Designing a minibinder against phosphoglycerate dehydrogenase

A surface rich in aspartate and threonine poses a chemical problem, because its polar groups are already well served by water, and a binder must make up for the hydrogen bonds it displaces. This site on phosphoglycerate dehydrogenase from Lactobacillaceae presented such a surface, along with some nonpolar side chains and a proline-rich loop.

The target sequence was: MLLLSVKALTSENYELLSSYGIDVVTPDTITANQIADIMISYGWDNAIGEKILADPNAKLKWIQAQSAGVDYLPLSLLKARGITVTNASGLKALPIAQTVLSYILYFARGLNVYAMRKHWEPFTNQYLINELPVLIFGTGRIGKQIASHIKAFGGTVYGVNTSGRAVPGFDAVYPISNYQAGLAKARVVVDGLPGTADTADFFDTRFFEQVNQLFLFINIGRGTTLDQDALLSAIDDSRVKFAALDVTTPEPLPKNHPLFERHQILLTQHTSWGEHVNAGRTGGLFRLFEQNLTSFVNDGSFKQNVVNLDKGY

The starting design, a 64-residue minibinder with two helices, was: MFIFSPEEQYRRLKRRLARVEKQIAELEGKAARGEPYNEESLKNYRKEAASLRRMMAEVAEKMA

Predicted structure:
Amino acid sequence: MLLLSVKALTSENYELLSSYGIDVVTPDTITANQIADIMISYGWDNAIGEKILADPNAKLKWIQAQSAGVDYLPLSLLKARGITVTNASGLKALPIAQTVLSYILYFARGLNVYAMRKHWEPFTNQYLINELPVLIFGTGRIGKQIASHIKAFGGTVYGVNTSGRAVPGFDAVYPISNYQAGLAKARVVVDGLPGTADTADFFDTRFFEQVNQLFLFINIGRGTTLDQDALLSAIDDSRVKFAALDVTTPEPLPKNHPLFERHQILLTQHTSWGEHVNAGRTGGLFRLFEQNLTSFVNDGSFKQNVVNLDKGY
Amino acid sequence: MFIFSPEEQYRRLKRRLARVEKQIAELEGKAARGEPYNEESLKNYRKEAASLRRMMAEVAEKMA
């Protein structure tokens, strides 16, 4: 089985592909007589792609796009040939979800206390994830990934979206017009809202007046959705115990800003998307690709990110 | 998104802008008195104010 590596691969990626019996060629190493034998394109090169699609004997079955939008692909032709396209929707969802889990565990397990201790004194007022129900504002790709992680730890997770439509992986979903029903059940709130005129100051004094002893407020969406003075007041009044903010207003946050001065607040300076392996800022692309690789090799099926070739998304 | 009416969106943006303008005024006051102040903070607050004014103008077009 032959894979065209348009996007760069690491040594570890090559080892995994080799374990499946997949040979790799690049645009620089491919020969004319290999064009028809390409079964998987990891990334898309227009020039080589045109040669593949011009060959009536081409074996191409799967294109992993590096982008969420795929309007540059000849979708009708791909459909006619039974070629599957998987896109890169939610490319940063995994690292952001792991960051959210790290915030919850940091405070739940008392790591904030232990990090400051210079003597032997046990901290025993700890929580498990299943003791801290989570309400996530936003049920898109990032929200779903967070929910999946919470469920993997045996937790309860609720969502908020515009209509309250059910979303797989959430225990319940509430409409934005009545998020209060979910808030009443939650000990952790995750702000995943986009930054728009419609979401500006959504988390304001009125929001925080509705909470009583919220364990943790998390913002991994945008800083403009949060009134930061309202959060500071809620922490100072013990309505919110802890906060973790990856995003703020302004960015960068000035030195000596009050948010840096609260021991209850963890700031991560808009790095929640980060990961160690970075093959040209697309390191997470192989992780998305890998989620379909086992099913493709086993029976030609796909689990995630499949483009509807009639709709183009 | 229809969380808030255009009128409510405008009011929220205006309230947010007022807070940012208060911070700008405080920093400009320190500069005028020759007191130490964070120049990068002032620059960043001014950028945010400009963004808020742009969003308010866009929302105002929907309020008619």

All structures were computer models, and the effects on binding were predicted from them rather than measured. Each round mutated the parent sequence, meaning the best design up to that point.

Round 1 introduced I3M/F4M into the binder's N-terminal loop. I3 lay against target I176, D198 and F202, F4 also touched F202, and both made backbone hydrogen bonds to D198. The complex with the binder bearing I3M/F4M was predicted to be far looser than with the parent sequence, and the pair was dropped. The variant could not be placed reliably on the target. Flexible methionines may have fitted less well than a branched chain and a ring, but their separate effects were unknown.

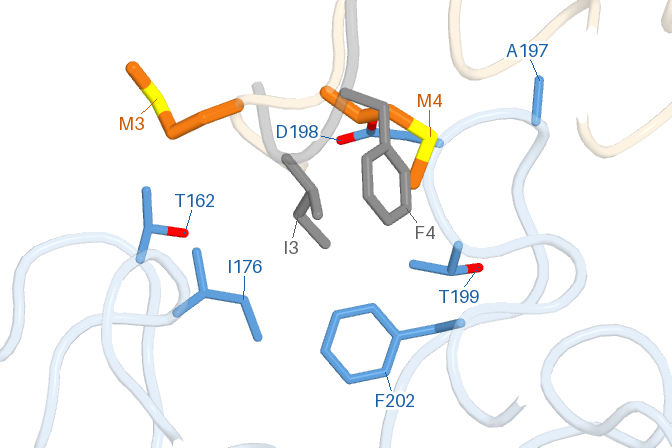
I3M/F4M laid onto the earlier design's pose, with old side chains gray, new ones orange and target residues, including I176, D198 and F202, blue. The close-ups each come from a single predicted structure, whose polar contacts are dashed; the discussion ignores those that don't recur across predictions.

Round 2 tried F2Q/S41G. Binder F2 made a backbone hydrogen bond to target D198, while S41, in the second helix, grazed target P254. Modeling suggested that the binder gained affinity, and both mutations entered the parent sequence. Q2 only brushed D198, G41 remained at the fringe of P254, and a salt bridge between binder E8 and target R206 disappeared. These contacts did not explain the gain.

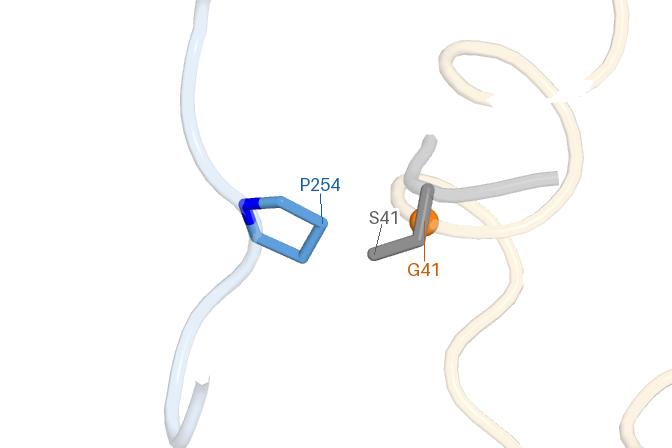
S41G beside target P254.

Round 3 combined F4M/M55R, replacing the ring that rested on target F202 and a second-helix methionine that rested on target A197. This form of the binder was predicted to grip far less tightly and was discarded. No dependable binding geometry emerged. Losing the ring or bringing a charge up to an alanine methyl group could each have been costly.

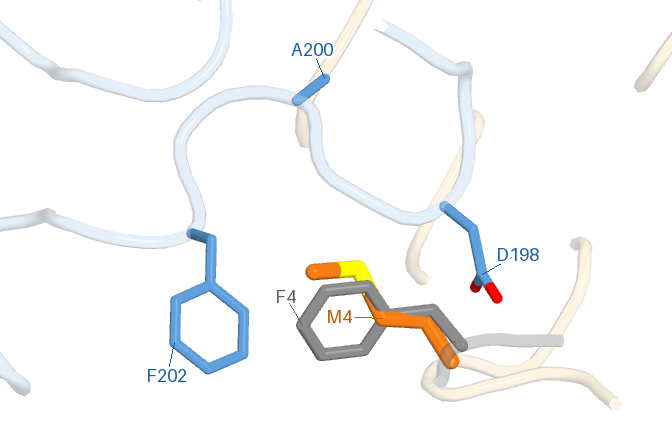
F4M with target D198, A200 and F202.

Round 4 tested R19E/E40D. Binder R19, in the first helix, formed salt bridges with target D201 and D227, and E40, in the second, just reached target P252. With these swapped in, the binder was expected to bind much like the parent sequence, which was retained. E19 skimmed target T249, and D40 had no lasting partner. Elsewhere, binder R12 gained packing against target A200 and D201, and binder M1 against target S177, while some other contacts lapsed. The salt bridges may have been worth little, or the new packing may have offset their loss.

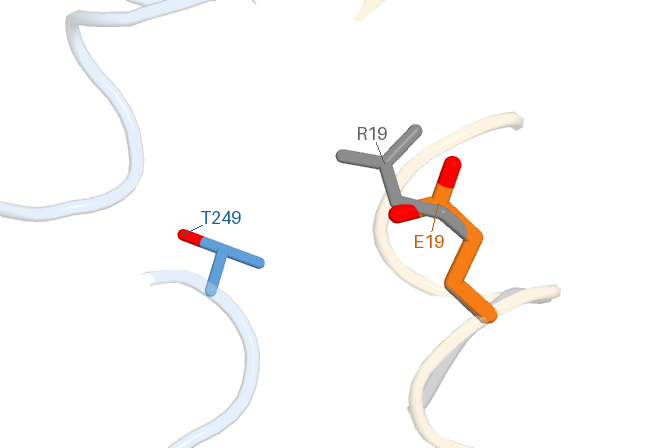
R19E near target T249, with the old binder laid onto the new pose.

Round 5 made I3V alone, shortening the loop side chain that met target I176, D198 and F202. The modeled complex was likely looser than with the parent sequence, so isoleucine stayed. V3 kept the same partners and the backbone hydrogen bond, suggesting that a side chain smaller by one carbon filled the space less completely.

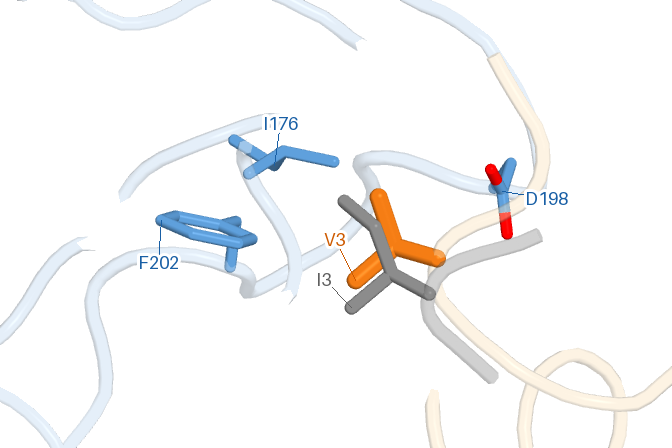
I3V with target I176, D198 and F202, the old binder laid onto the new pose.

Round 6 tried I3L, exchanging the same isoleucine on the same target patch for its isomer. The calculations suggested that the binder lost affinity, and the mutation was set aside. L3 preserved the old contacts and also reached target T199. Since valine shares isoleucine's branching and leucine its size, the patch seemed to prefer both features together. Touching more residues need not mean fitting better.

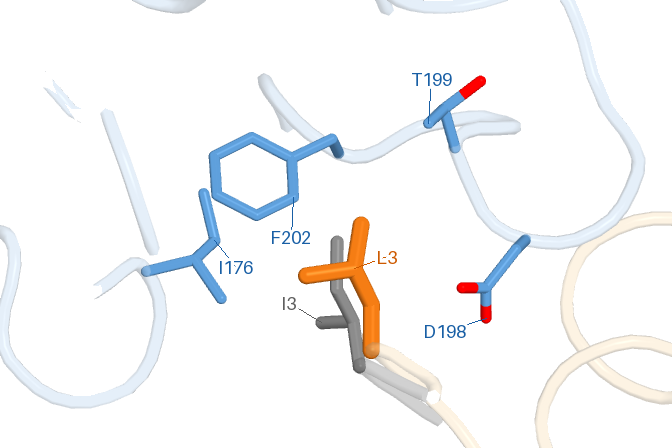
I3L with target I176, D198, T199 and F202, the old binder laid onto the new pose.

Round 7 placed R12K/L13V in the first helix. Binder R12 hydrogen-bonded to the backbone of target D201 and paired with D204, close to the target's similarly charged R206. Binder L13 covered target A197 and A200. The R12K/L13V form was predicted to hold the target less tightly and was not kept. K12 maintained the hydrogen bond and salt bridge, and binder M55 picked up target T196, but V13 no longer reached A200. Poorer coverage of the alanines was a plausible cause, although lysine may also have been an imperfect substitute for arginine.

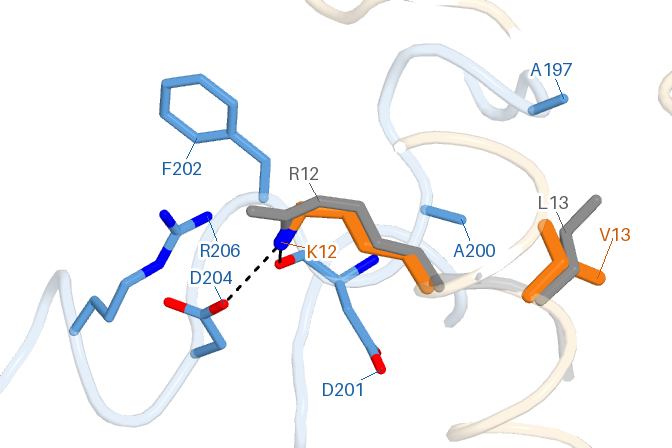
R12K/L13V with target A197, A200, D201, D204 and R206.

Round 8 reversed a charge with K14E, at a first-helix position lacking any persistent target contact. With glutamate swapped in, predicted binding ended up about the same, and the parent sequence stood. E14 found no partner either, so its charge probably lay too far from the interface to matter.

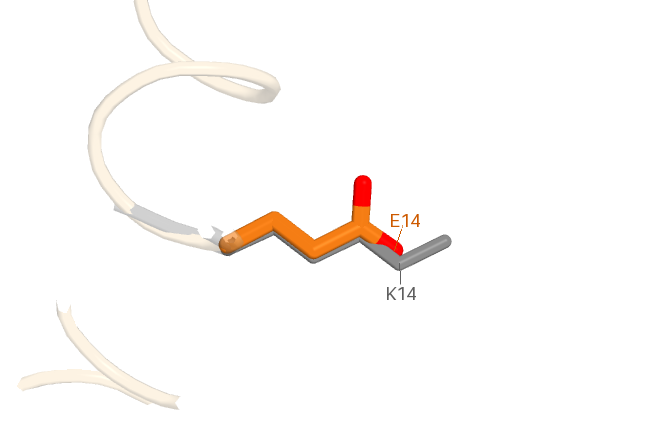
K14E, with no target residue near enough to be drawn.

Round 9 introduced Q9K/Y45W. Binder Q9, in the first helix, lay against target A197 and D198 and hydrogen-bonded to the latter, while Y45, in the second, leaned on target P250. The resulting complex was computed to be far looser, and neither mutation was kept. Its geometry was too uncertain to assign contacts. Lysine may have lacked the fit of glutamine's amide despite the nearby acid, or tryptophan may have been too bulky.

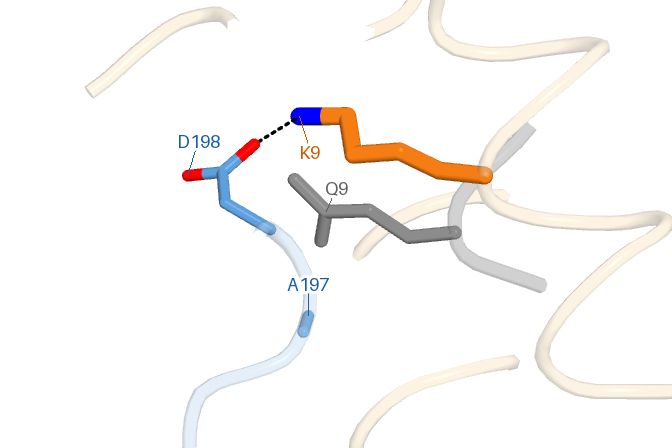
Q9K beside target A197 and D198.

Round 10 tested L13D/N44M. Binder L13 sat over target A197 and A200, and N44, in the second helix, touched target P250 and hydrogen-bonded to the backbone of P252. Modeling suggested a large loss of affinity, leaving the parent sequence unchanged. No trustworthy arrangement was found. Aspartate would have put a charge against methyl groups on an already acidic surface, and methionine could not have replaced the amide's hydrogen bond, so either might have contributed.

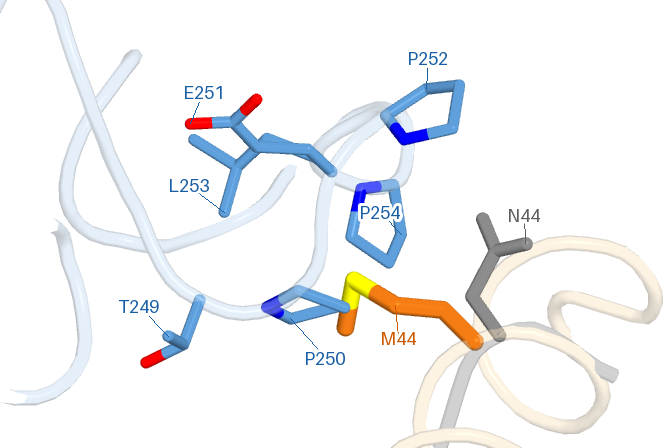
N44M laid onto the earlier design's pose, along target T249 to P254.

Round 11 made E48Q, neutralizing a second-helix residue that rested against target T249. The E48Q form was predicted to grip less tightly and was rejected. Q48 touched both T249 and P250 of the target, while binder R16 shifted a hydrogen bond from the backbone of target G223 to that of T224. These small changes offered no clear explanation.

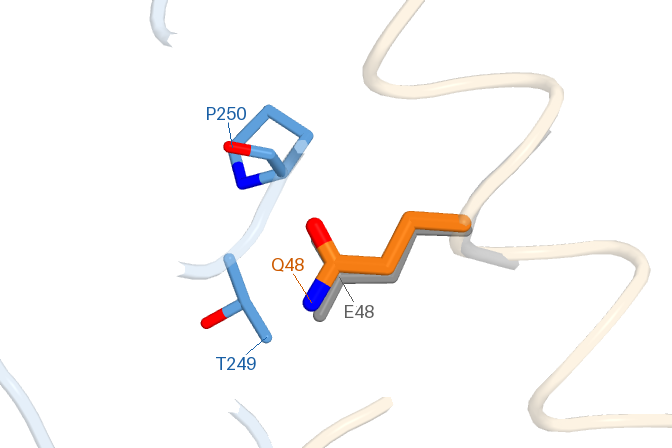
E48Q with target T249 and P250.

Round 12 tried R12E/R16L in the first helix. Binder R12 engaged target D201 and D204. Binder R16 formed a salt bridge with target D201, lay against T224, and hydrogen-bonded to T249 and the backbones of G223 and L226. With both swapped, the design ended up a far weaker predicted binder and was dropped. It had no reliable placement. Glutamate probably faced repulsion from the target's aspartates, and leucine could supply none of arginine's side-chain hydrogen bonds.

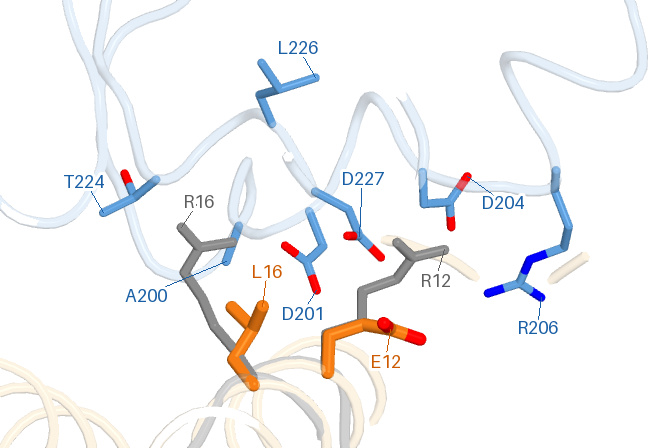
R12E/R16L laid onto the earlier design's pose, near target D201, D204, T224 and L226.

Round 13 introduced F4V/M55I, changing the binder residues that touched target F202 and A197, respectively. The complex bearing these mutations was predicted to be much looser than with the parent sequence, which remained in place. The models gave no convincing bound structure. Both replacements were nonpolar, so reach or shape probably mattered at one or both positions.

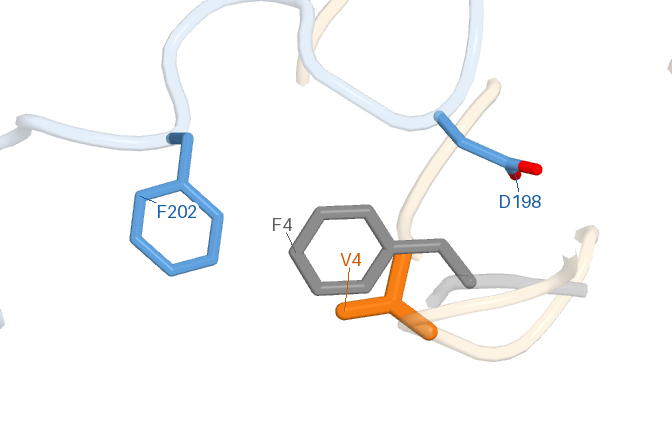
F4V with target D198 and F202.

Round 14 made N38D in the loop between the binder's helices, where asparagine lightly contacted target P254 and K255. Modeling suggested that, upon N38D, the binder gained affinity, and the variant became the parent sequence. D38 settled against P254 and hydrogen-bonded to the backbone of K255. A carboxylate is a good acceptor for a backbone NH, which may have secured this edge of the interface, perhaps helped by the lysine's nearby positive charge.

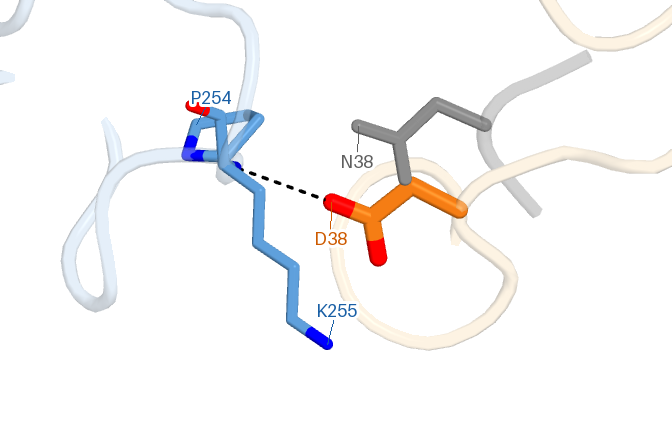
N38D beside target P254 and K255.

Round 15 tested R12M/R15H. Both first-helix arginines formed salt bridges with target D204, and R12 also bonded to the backbone of target D201. The R12M/R15H form was expected to grip far less tightly and was abandoned. Its position on the target could not be established. Replacing both cations with largely neutral side chains probably deprived D204 of its charged partners.

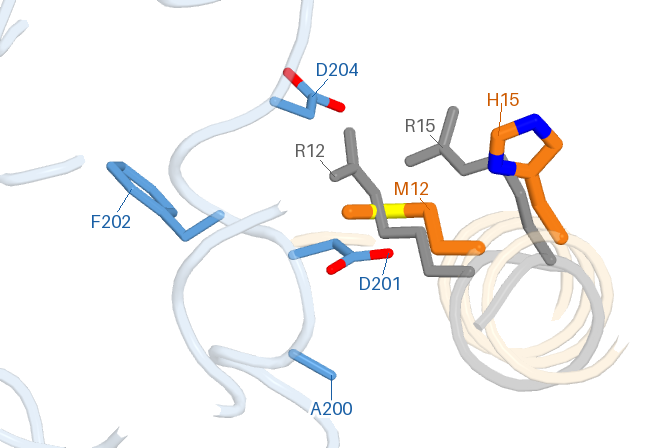
R12M/R15H with target A200, D201, F202 and D204.

Round 16 tried L52T, at a second-helix position with no sustained target contact. With threonine swapped in, the design ended up a stronger binder by prediction, and the mutation was carried forward. T52 made no sustained contact either, so the interface did not account for the result. An indirect effect on how the helices sat together was possible.

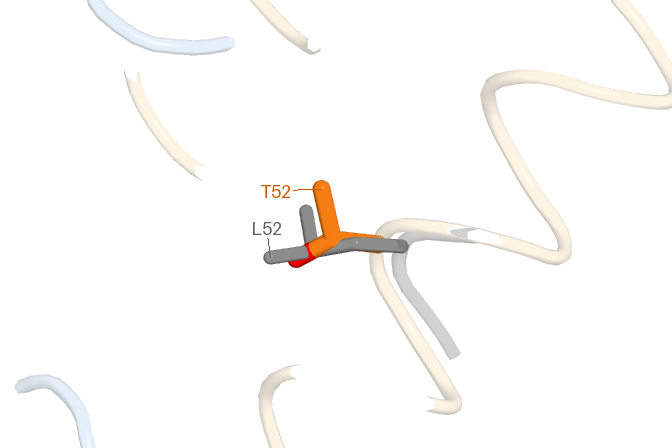
L52T, with no target residue near enough to be drawn.

Round 17 made R12Y alone, replacing the arginine that linked the backbone of target D201 with the carboxylate of D204. The modeled complex was likely far looser than with the parent sequence, and arginine was retained. Y12 lost those interactions and instead lay against target R206 and hydrogen-bonded to it. Together with the earlier variants at this position, this suggested that a positive hydrogen-bond donor was worth more here than relief from the neighboring like charge.

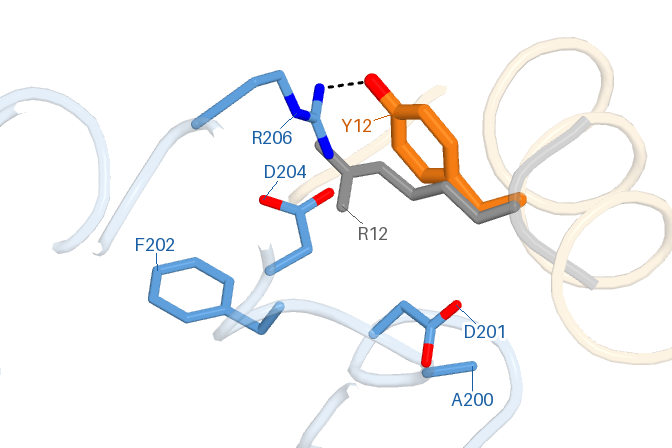
R12Y with target D201, D204 and R206.

The best design overall carried F2Q/N38D/S41G/L52T. It was predicted to bind far better than the starting design, and its interface was modeled with confidence.

Its sequence was: MQIFSPEEQYRRLKRRLARVEKQIAELEGKAARGEPYDEEGLKNYRKEAASTRRMMAEVAEKMA

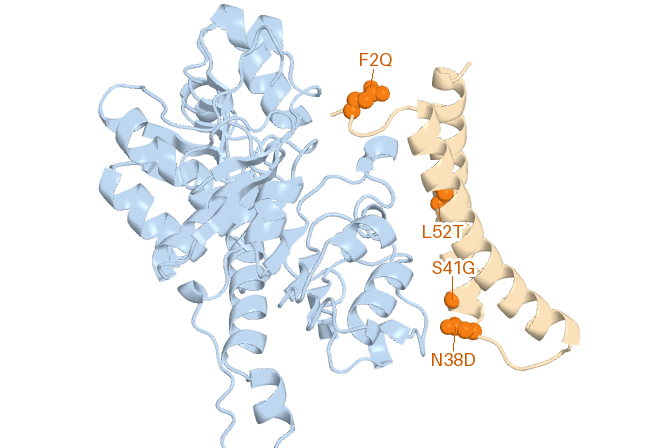
The whole final complex, with the target pale blue, the binder pale orange and side chains that differ from the start as orange spheres.

Overall, the predictions favored a binder that met the target's acids with arginines and its nonpolar patches with closely fitted side chains. In the first helix, that meant binder R12 facing target D201 and D204, the best-supported charged position, with R16 reaching target D201 and nearby backbone groups. In the N-terminal loop, it meant isoleucine at position 3 against target I176 and F202, with phenylalanine at 4 and backbone hydrogen bonds to target D198. Along the target's proline-rich loop, the predictions favored aspartate at binder position 38 and glutamate over glutamine at 48. They also favored threonine at 52 and the Q2/G41 pair, for reasons the contacts left open.

Binder F4, Q9, L13, R15, R16, N44, Y45 and M55 appeared worth preserving, although each was changed only alongside another residue. Charge reversal was tolerated at binder position 14 and, together with E40D, at 19. The predictions argued against removing the positive charge at binder position 12, against reshaping the isoleucine at 3 even conservatively, and, less certainly, against putting shorter or charged side chains over target A197, A200 and F202.